Scientist: The target is the addiction module toxin RelE from Acidobacteriota, and the binder is an antibody Fv, with H: marking its heavy chain and L: its light chain. Numbering runs sequentially along each chain, so it won't match the usual antibody schemes.

Target: MEIVWSPLARARLREIRAYIALDDPEAAERLATRLVAMVEALRLHPYLGRAGTEPGVRELVIGGTPYIVLYRVRGKRVTILTLQHGAQRKEP

Starting binder: VH: QVQLVQSGAEVKKPGASVKVSCKASGYSLTSSAIHWVRQAPGQGLEWIGEFNKGFDHTNYNEKFKSKATMTVDTSTNTAYMELSSLRSEDTAVYYCASPSYSLGSPAFAYWGQGTLVTVSS VL: DIQMTQSPSSLSASVGDRVTITCSASSSEGTVYWYQQKPGKAPKLLIYDDDTLASGVPSRFSGSGSGTDYTFTISSLQPEDIATYYCQQLDDDVRTFGQGTKVEIK

A model of the two together, with the target as the first chain:
């Protein structure tokens, strides 16, 4: 499986790392490492994330954090669409 | 090196249960899912389901949802599949299988040697 | 509901022949894999992610296709290629095997 990071998802990761690093640089690196590792697990288990609200979009909750990876599976490609903070969303 | 070693052949009567084991070495069952596949004599392959202990993810083929129960013991790195209410049509070779991080694919790169379960009166 | 229709169910060919096996899926969104199984043995992965050759697999084996239609080819059949071949699709967290194709030498 091919993992493709959208430009938006890469920008969101940089923003999240920078935000956390203001208070705790080591926590920022631990989160980034954990997030990348969970995204890499999608190579073996592309359907780990739950179905999202939009058709074809899946949500991978990063355990122990409020962050959610939004992604799509199509053929042999997994596209990381964006990253969200769960508290910034008003959905059921 | 990665290896999946299964328990030995079982002979059971109809109505009994059987528990097949699959010991993994060379990787942790908390890092990748274990899958179960069956093959009745002279027949094709049939996916039963998957269990990923590390992500608490379970998914059964609907055909087997009330027949099979999958578990993992992380202390021994061993997967189990229990088949309940056995019938003669449950006679098959049962395989465990797993994807590989070295391939970076959901494909079943590793297979156990298979466990023959025979259900007869 | 995902179904894989594999064709033919069996074939007989001579050493050196080109062999073609097809799989058709009911869904166009999945990924396809090909396995070889010799009698009394566990299946062995040959092709993954539609068309990628697994490590150590001879280059005479290939996979192609997209959407619903997939093809597996042995460019020059060898005696050691006697086996049953299975396609498998993964789509929406469900795995479905084709019925298998038994390959024999004339």

Where does the starting binder sit?

Colleague: On a mostly nonpolar patch with positive charge at its edge. CDR-H2 and CDR-H3 cover the target's M38, A41, L44 and L48, and CDR-H3 also reaches M1 and P46. The light chain covers the target's P46 and Y47, and places acids near its R58 and K76. All the structures here, and all the effects on binding, are computed rather than measured, so take each as a prediction.

Scientist: Start with CDR-L1 and CDR-L3. Is the L:G30Y+L:D93F variant a stronger binder than the incumbent, which for now is the starting design?

Colleague: No, it is predicted to be far weaker, so the incumbent stays. L:G30 only grazes the target's G75, while L:D93 rests against the target's Y47. The model can't place either new aromatic reliably, so there are no new contacts to read. Both substitutions add a lot of bulk, which may be the trouble, but the pair can't be separated.

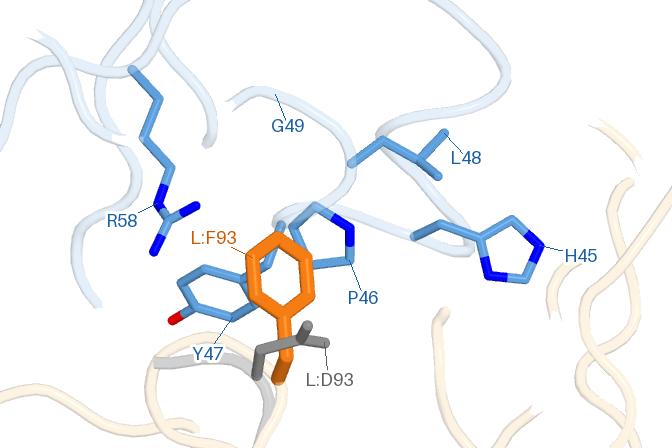
Close-up of L:D93F laid onto the earlier design's pose, with the old side chain in gray, the new one in orange and target residues including P46, Y47 and R58 in blue. The close-ups each come from a single predicted structure, whose polar contacts are dashed; some don't hold up in repeat predictions, and the text doesn't count them.

Scientist: Next, H:S32V+H:Y101H, one substitution in CDR-H1 and one in CDR-H3. Should this variant be considered a downgrade from the incumbent?

Colleague: No, it is a predicted upgrade, and it becomes the incumbent. H:S32 only brushes the target's L44 and H45, whereas H:V32 sits firmly against both. H:H101 keeps the contact with the target's L44 that H:Y101 had. A nonpolar valine plausibly suits L44 better than a polar serine does, though the histidine may contribute too.

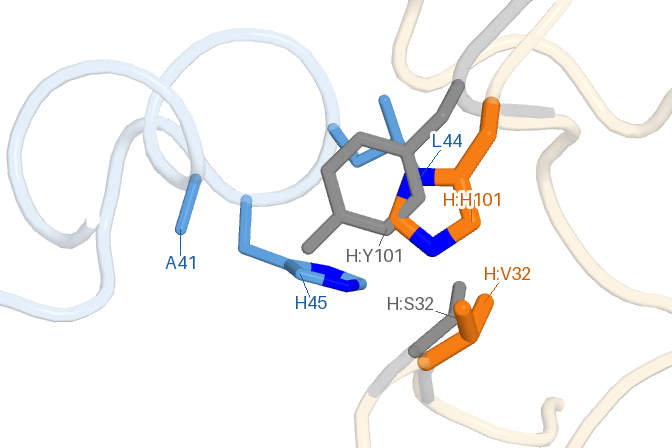
Close-up of H:S32V and H:Y101H with the target's A41, L44 and H45.

Scientist: Would the H:H57Y variant, in CDR-H2, bind the target better or worse than the incumbent?

Colleague: Worse, by prediction, so H:H57 stays. The histidine lies against the target's L48, and the tyrosine does the same. The listed contacts don't explain the loss. All they show is that keeping a contact doesn't guarantee keeping affinity.

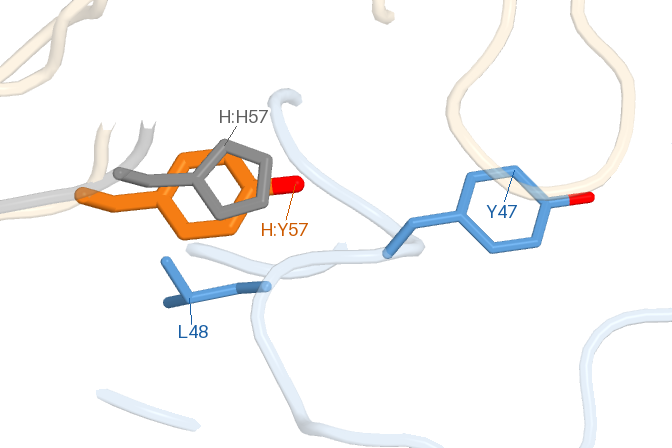
Close-up of H:H57Y with the target's Y47 and L48.

Scientist: Now a CDR-H3 position. Does H:S105N make the binder stick better to the target?

Colleague: No, it is predicted to make binding much worse, and the incumbent stands. H:S105 makes only slight contact with the target's M1, R43 and L44. The model finds no dependable position for the asparagine. Asparagine is larger than serine, so there may be little room for it here, but that is only an inference.

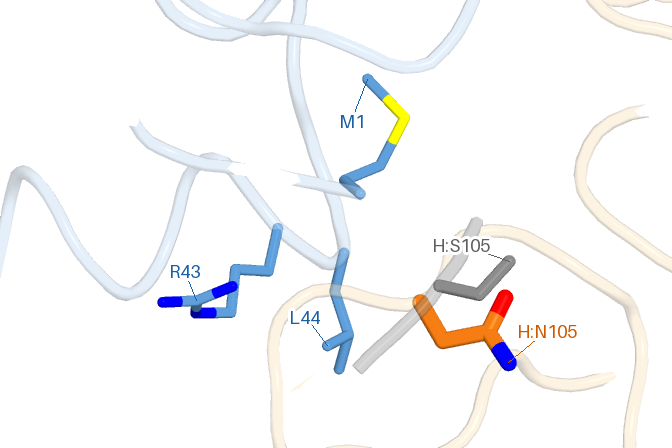
Close-up of H:S105N laid onto the earlier design's pose, with the target's M1, R43 and L44.

Scientist: True or false: H:V32P+H:F55L would cost the binder some of its binding to the target.

Colleague: True, binding is predicted to be lost, and the incumbent remains. Before the change, H:V32 covers the target's L44 and H45, and H:F55 in CDR-H2 covers its M38, A41 and L48. Afterwards the whole pose shifts and neither new residue holds a lasting contact. The backbone hydrogen bond from H:A33 to the target's H45 goes as well. The lost contacts fit the result, but which substitution moved the binder is unclear.

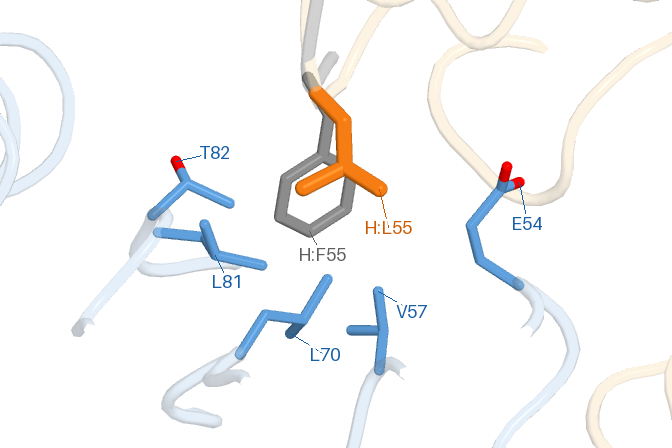
Close-up of H:F55L, with the old binder laid onto the new pose, near target residues including V57, L70 and L81.

Scientist: Back to the light chain, with L:T31V in CDR-L1 and L:D91Y in CDR-L3. Is the L:T31V+L:D91Y variant a stronger binder than the incumbent?

Colleague: Yes, it is predicted to be stronger, and it becomes the new incumbent. L:T31 lies against the target's G75 and K76, and L:V31 keeps both contacts. L:D91 has only a glancing contact with the target's Y47, and so does L:Y91. With so little change in the contacts, they don't explain the gain, and it can't be assigned to either substitution.

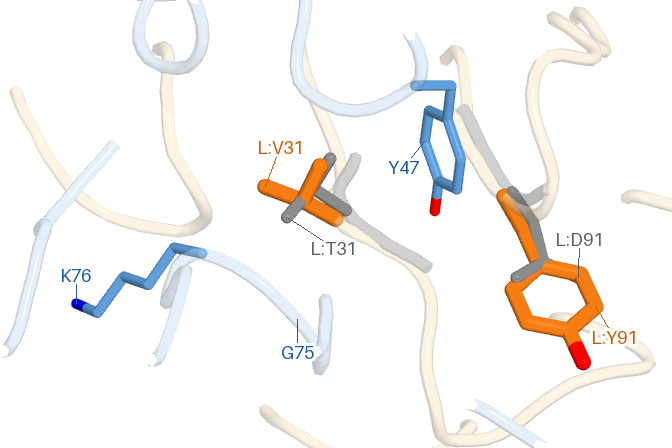
Close-up of L:T31V and L:D91Y with the target's Y47, G75 and K76.

Scientist: Should the H:N52L variant, in CDR-H2, be considered a downgrade from the incumbent?

Colleague: No, it is a predicted upgrade, and it takes over as the incumbent. H:N52 makes slight contact with the target's H45 and L48, while H:L52 rests squarely on H45. One contact is given up nearby, between H:F55 and the target's A41. This substitution was made alone, so the gain is its own. Leucine's nonpolar side chain probably covers this patch better than a polar amide.

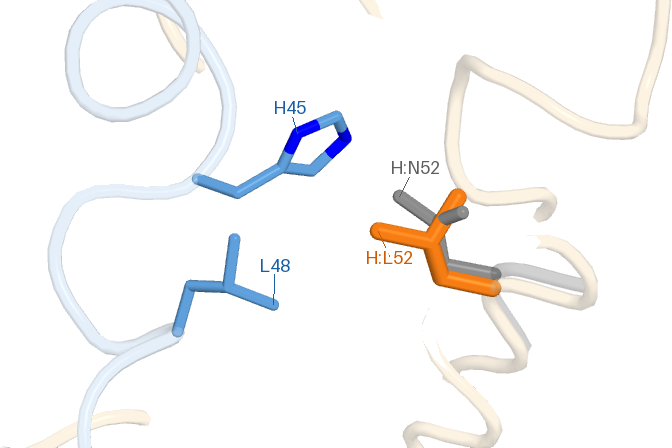
Close-up of H:N52L with the target's H45 and L48.

Scientist: Two CDR-L3 positions together: would the L:L90W+L:D92F variant bind the target better or worse than the incumbent?

Colleague: Far worse, by prediction, so it isn't carried forward. L:W90 still covers the target's P46 and Y47, as L:L90 did. L:D92 has a backbone hydrogen bond to the target's Y47 and a salt bridge with its R58. L:F92 keeps the first and gains contact with Y47, but has no charge to offer R58. That lost charge pairing is a likely part of the cost, though the tryptophan may share the blame.

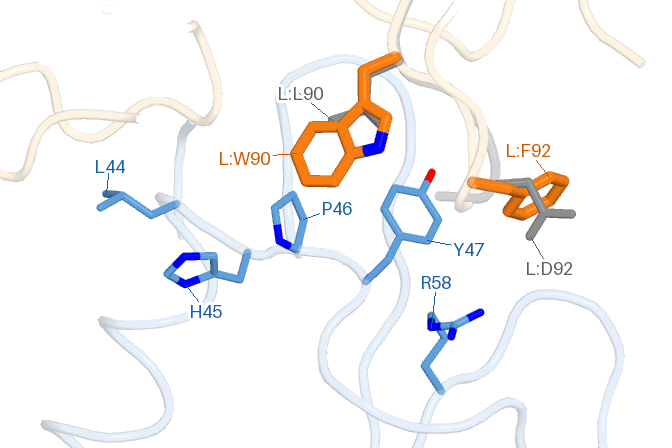
Close-up of L:L90W and L:D92F with target residues including P46, Y47 and R58.

Scientist: Does H:F55R+H:G104S, in CDR-H2 and CDR-H3, make the binder stick better to the target?

Colleague: No, binding is predicted to stay roughly where it was, and the incumbent is kept. H:F55 covers the target's M38 and L48, and H:R55 still reaches both, perhaps through the long nonpolar part of its side chain. H:S104 keeps the backbone-to-backbone hydrogen bond that H:G104 makes with the target's M1, and adds contact with R43. Two opposite effects could be cancelling, so neither substitution is shown to be neutral alone.

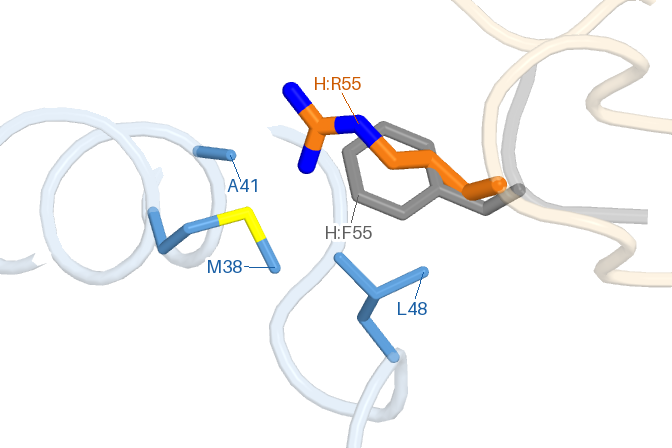
Close-up of H:F55R with the target's M38, A41 and L48.

Scientist: True or false: H:P99T+L:G30R, in CDR-H3 and CDR-L1, would cost the binder some of its binding to the target.

Colleague: True, and the predicted loss is large, so the incumbent stays. At the two sites little changes: H:T99 still meets the target's L44, as H:P99 did, and L:R30 grazes its G75 much like L:G30. The damage shows elsewhere. H:V32 loses L44, H:A33 loses its backbone hydrogen bond to the target's H45, and L:E29 loses the one it shares with G75. The contacts don't say which substitution causes this.

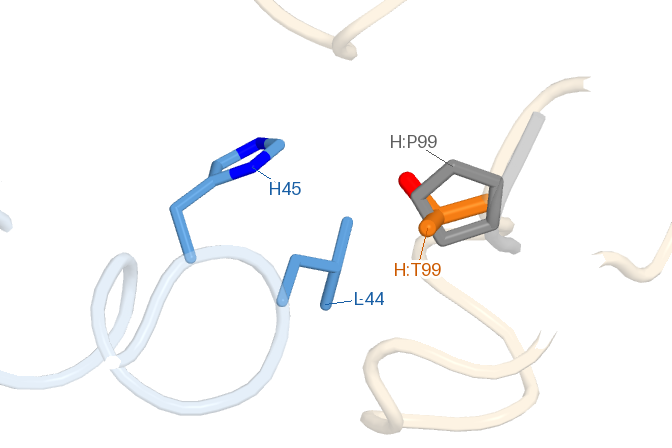
Close-up of H:P99T with the target's L44 and H45.

Scientist: Is the H:P106I+L:Y91D variant, in CDR-H3 and CDR-L3, a stronger binder than the incumbent?

Colleague: No, it is predicted to be far weaker, and the incumbent holds. H:P106 sits at the centre of the CDR-H3 contact, touching the target's M1, R43, L44 and P46. L:Y91 has only its slight contact with the target's Y47. Neither replacement can be placed with any certainty. Isoleucine is nonpolar like proline, so polarity doesn't explain a problem at H:106, and L:Y91D may be involved.

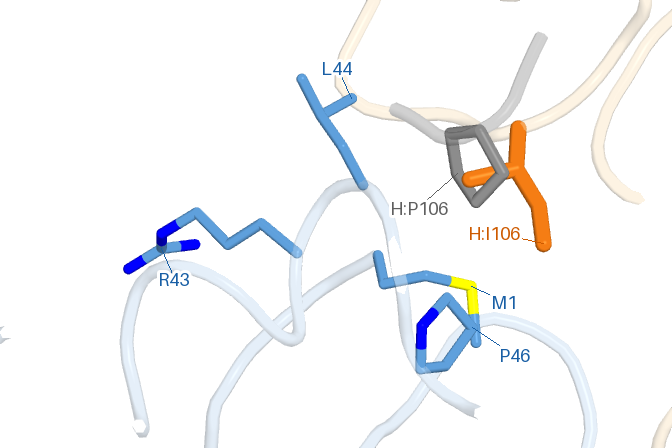
Close-up of H:P106I with the target's M1, R43, L44 and P46.

Scientist: Should the H:F55D variant be considered a downgrade from the incumbent?

Colleague: Yes, a large one by prediction, so H:F55 stays. The phenylalanine lies on the target's M38 and L48, both nonpolar. The model can't settle where the aspartate goes. A short, negatively charged side chain has little to offer those two residues, which probably accounts for the loss. Nothing else was changed, so the effect belongs to this substitution.

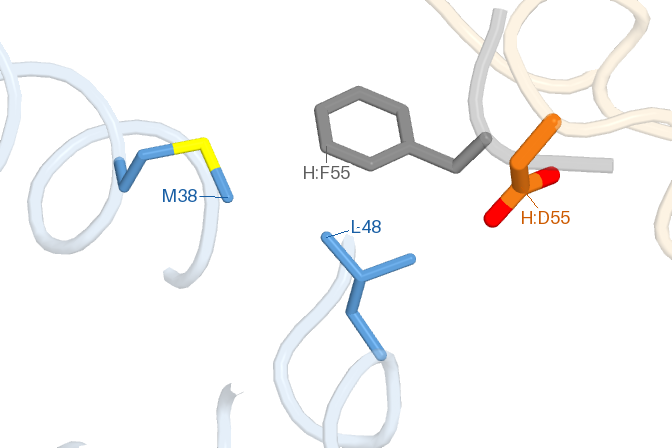
Close-up of H:F55D laid onto the earlier design's pose, with the target's M38 and L48.

Scientist: Two larger side chains now, in CDR-H1 and CDR-H3: would the H:A33L+H:P106W variant bind the target better or worse than the incumbent?

Colleague: Much worse, by prediction, and the incumbent is unchanged. H:A33 contributes a backbone hydrogen bond to the target's H45, and H:P106 covers the target's M1, R43, L44 and P46. Neither new side chain has a trustworthy position in the model. Crowding is a reasonable guess, since both substitutions add bulk, but the two can't be told apart.

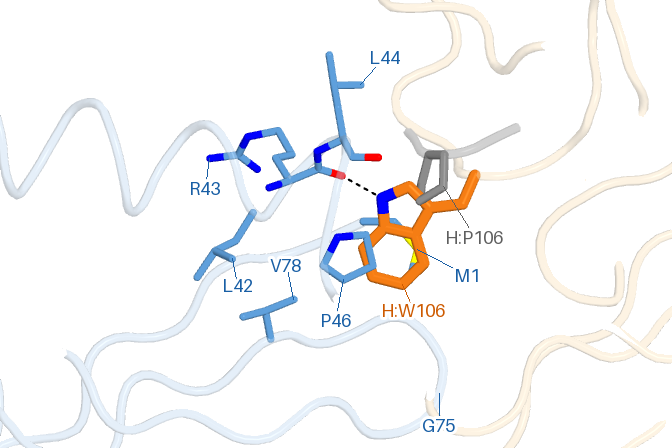
Close-up of H:P106W with target residues including M1, R43, L44 and P46.

Scientist: Does H:G104S+H:P106N, both in CDR-H3, make the binder stick better to the target?

Colleague: No, it is predicted to make binding far worse, so neither is adopted. H:S104 keeps its hydrogen bond with the target's M1 and touches R43, just as it did beside H:F55R. H:N106 holds on to L44 and P46 and gains a backbone-to-backbone hydrogen bond with R43, but loses M1. L:D93 even picks up a salt bridge with the target's R58. Since H:G104S was tolerated in that earlier pair, suspicion falls on H:P106N, without proof. Polar asparagine may simply cover this patch less well.

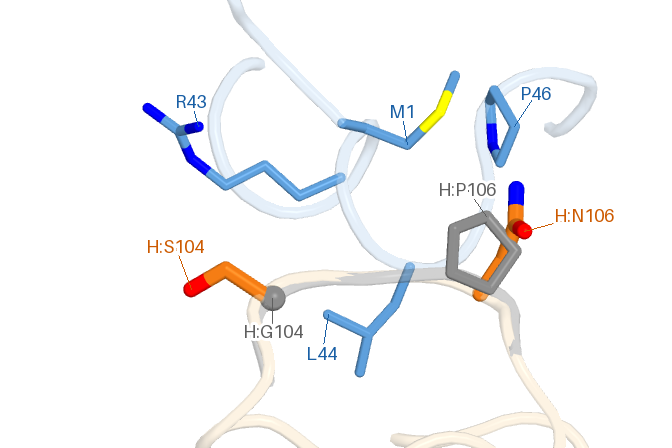
Close-up of H:P106N and H:G104S with the target's M1, R43, L44 and P46.

Scientist: True or false: L:L90I+L:D93L, both in CDR-L3, would cost the binder some of its binding to the target.

Colleague: True, with a large predicted loss, and the incumbent remains. L:L90 covers the target's P46 and Y47, but L:I90 has only a light touch on Y47. L:D93 rests against Y47, and L:L93 keeps no lasting contact. Around them, L:D92 swaps its backbone hydrogen bond to Y47 for side-chain contact, H:P106 loses R43, and H:F55 regains A41. The weaker hold on P46 and Y47 fits the result, but the two substitutions share it.

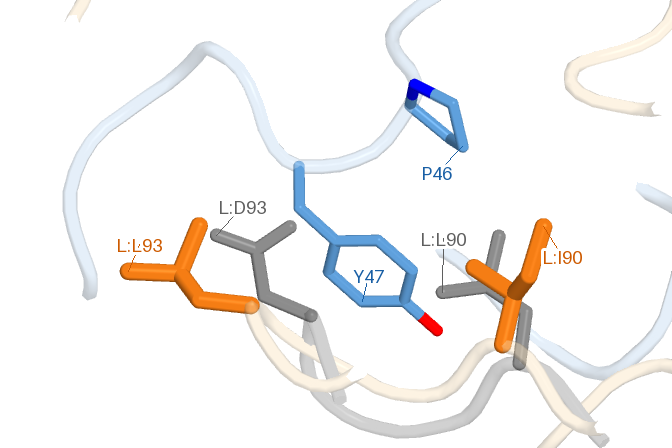
Close-up of L:L90I and L:D93L with the target's P46 and Y47.

Scientist: Is the H:L52Y+L:D92L variant, in CDR-H2 and CDR-L3, a stronger binder than the incumbent?

Colleague: No, far weaker by prediction, so the incumbent stays. H:Y52 looks good on paper, covering the target's H45 as H:L52 does and adding L48. L:L92 keeps the backbone hydrogen bond to the target's Y47 but loses the salt bridge with R58. Losing that negative charge is the likelier cause, as it was also lost with L:D92F, but the tyrosine isn't cleared.

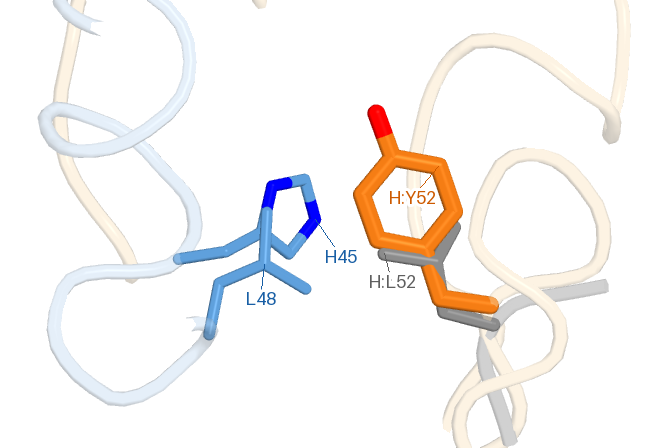
Close-up of H:L52Y with the target's H45 and L48.

Scientist: Back to H:105 in CDR-H3. Should the H:S105L variant be considered a downgrade from the incumbent?

Colleague: Yes, a large one by prediction, and the serine is kept. H:L105 makes only passing contact with the target's R43 and L44, and no longer reaches M1. Its neighbours suffer too: H:P106 loses R43, and L:D49 loses its side-chain hydrogen bond to the backbone of M1. Leucine is bulkier than serine, so it may be disturbing the fit, which would also suit the result for H:S105N.

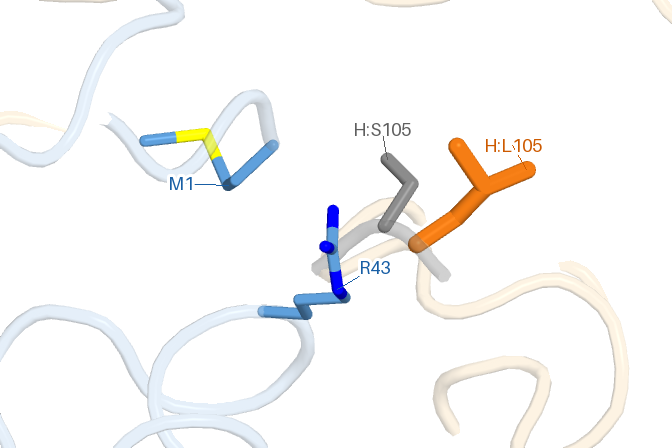
Close-up of H:S105L with the target's M1 and R43.

Scientist: Would the H:H101Y+L:E29Q variant, in CDR-H3 and CDR-L1, bind the target better or worse than the incumbent?

Colleague: Worse, by prediction, so the incumbent stands. H:Y101 meets the target's A41 as well as L44, one residue more than H:H101. L:Q29 keeps the backbone-to-backbone hydrogen bond with the target's G75 but loses L:E29's contact with R74. Glutamine lacks the negative charge that suits an arginine, which may matter, but restoring the tyrosine could also contribute.

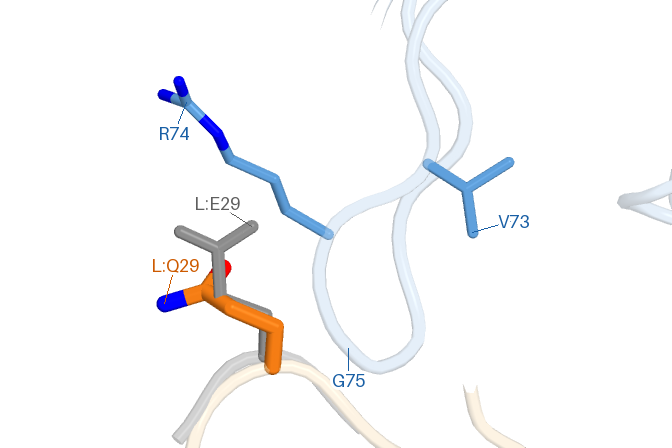
Close-up of L:E29Q with the target's V73, R74 and G75.

Scientist: So which design is the overall best, and what does it carry?

Colleague: The one that has been the incumbent since H:N52L. It combines H:S32V, H:Y101H, L:T31V, L:D91Y and H:N52L, and is predicted to bind far better than the starting design.

Final binder: VH: QVQLVQSGAEVKKPGASVKVSCKASGYSLTSVAIHWVRQAPGQGLEWIGEFLKGFDHTNYNEKFKSKATMTVDTSTNTAYMELSSLRSEDTAVYYCASPSHSLGSPAFAYWGQGTLVTVSS VL: DIQMTQSPSSLSASVGDRVTITCSASSSEGVVYWYQQKPGKAPKLLIYDDDTLASGVPSRFSGSGSGTDYTFTISSLQPEDIATYYCQQLYDDVRTFGQGTKVEIK

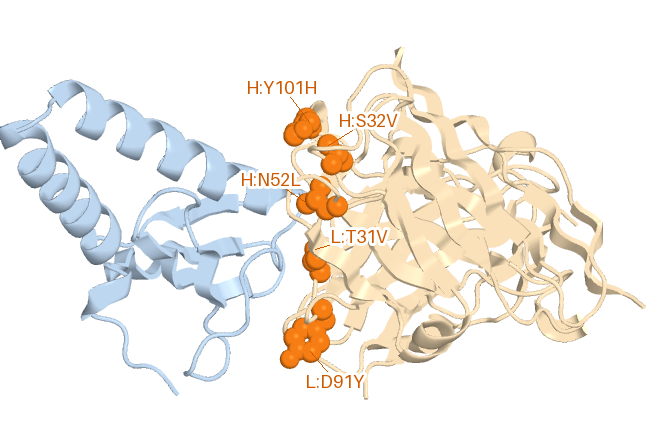
The whole final complex, with the target in pale blue, the binder in pale orange and the side chains that differ from the start as orange spheres.

Scientist: What does this target want from a binder?

Colleague: The predictions favor a snug, nonpolar heavy-chain surface beside a light chain that supplies negative charge. On the heavy chain, H:52 gains from leucine over asparagine, against the target's H45. H:55 needs a side chain that can cover M38 and L48. Phenylalanine does, arginine held up in a pair, and aspartate fails alone. Valine at H:32 and histidine at H:101 look favorable, though they were only tested alongside other changes. H:57 prefers histidine to tyrosine, for reasons the contacts don't show.

In CDR-H3, keep H:S105 small, since asparagine and leucine each fail there alone. Keep H:P106 too: isoleucine, tryptophan and asparagine all came with large losses, though always with a second substitution.

On the light chain, keep L:D92 opposite the target's R58. Both uncharged replacements went with large losses, again in pairs. L:E29 near R74 and L:D51, which forms a salt bridge with K76, follow the same logic, but L:D51 was never varied. L:L90 and L:D93 are best left holding P46 and Y47, and L:G30 left as glycine, with the same caution about pairs.

What to avoid, then, is a negative charge facing M38 and L48, extra bulk at H:105, and giving up the acid that faces R58. A preserved contact isn't proof of preserved binding either, as H:H57Y shows.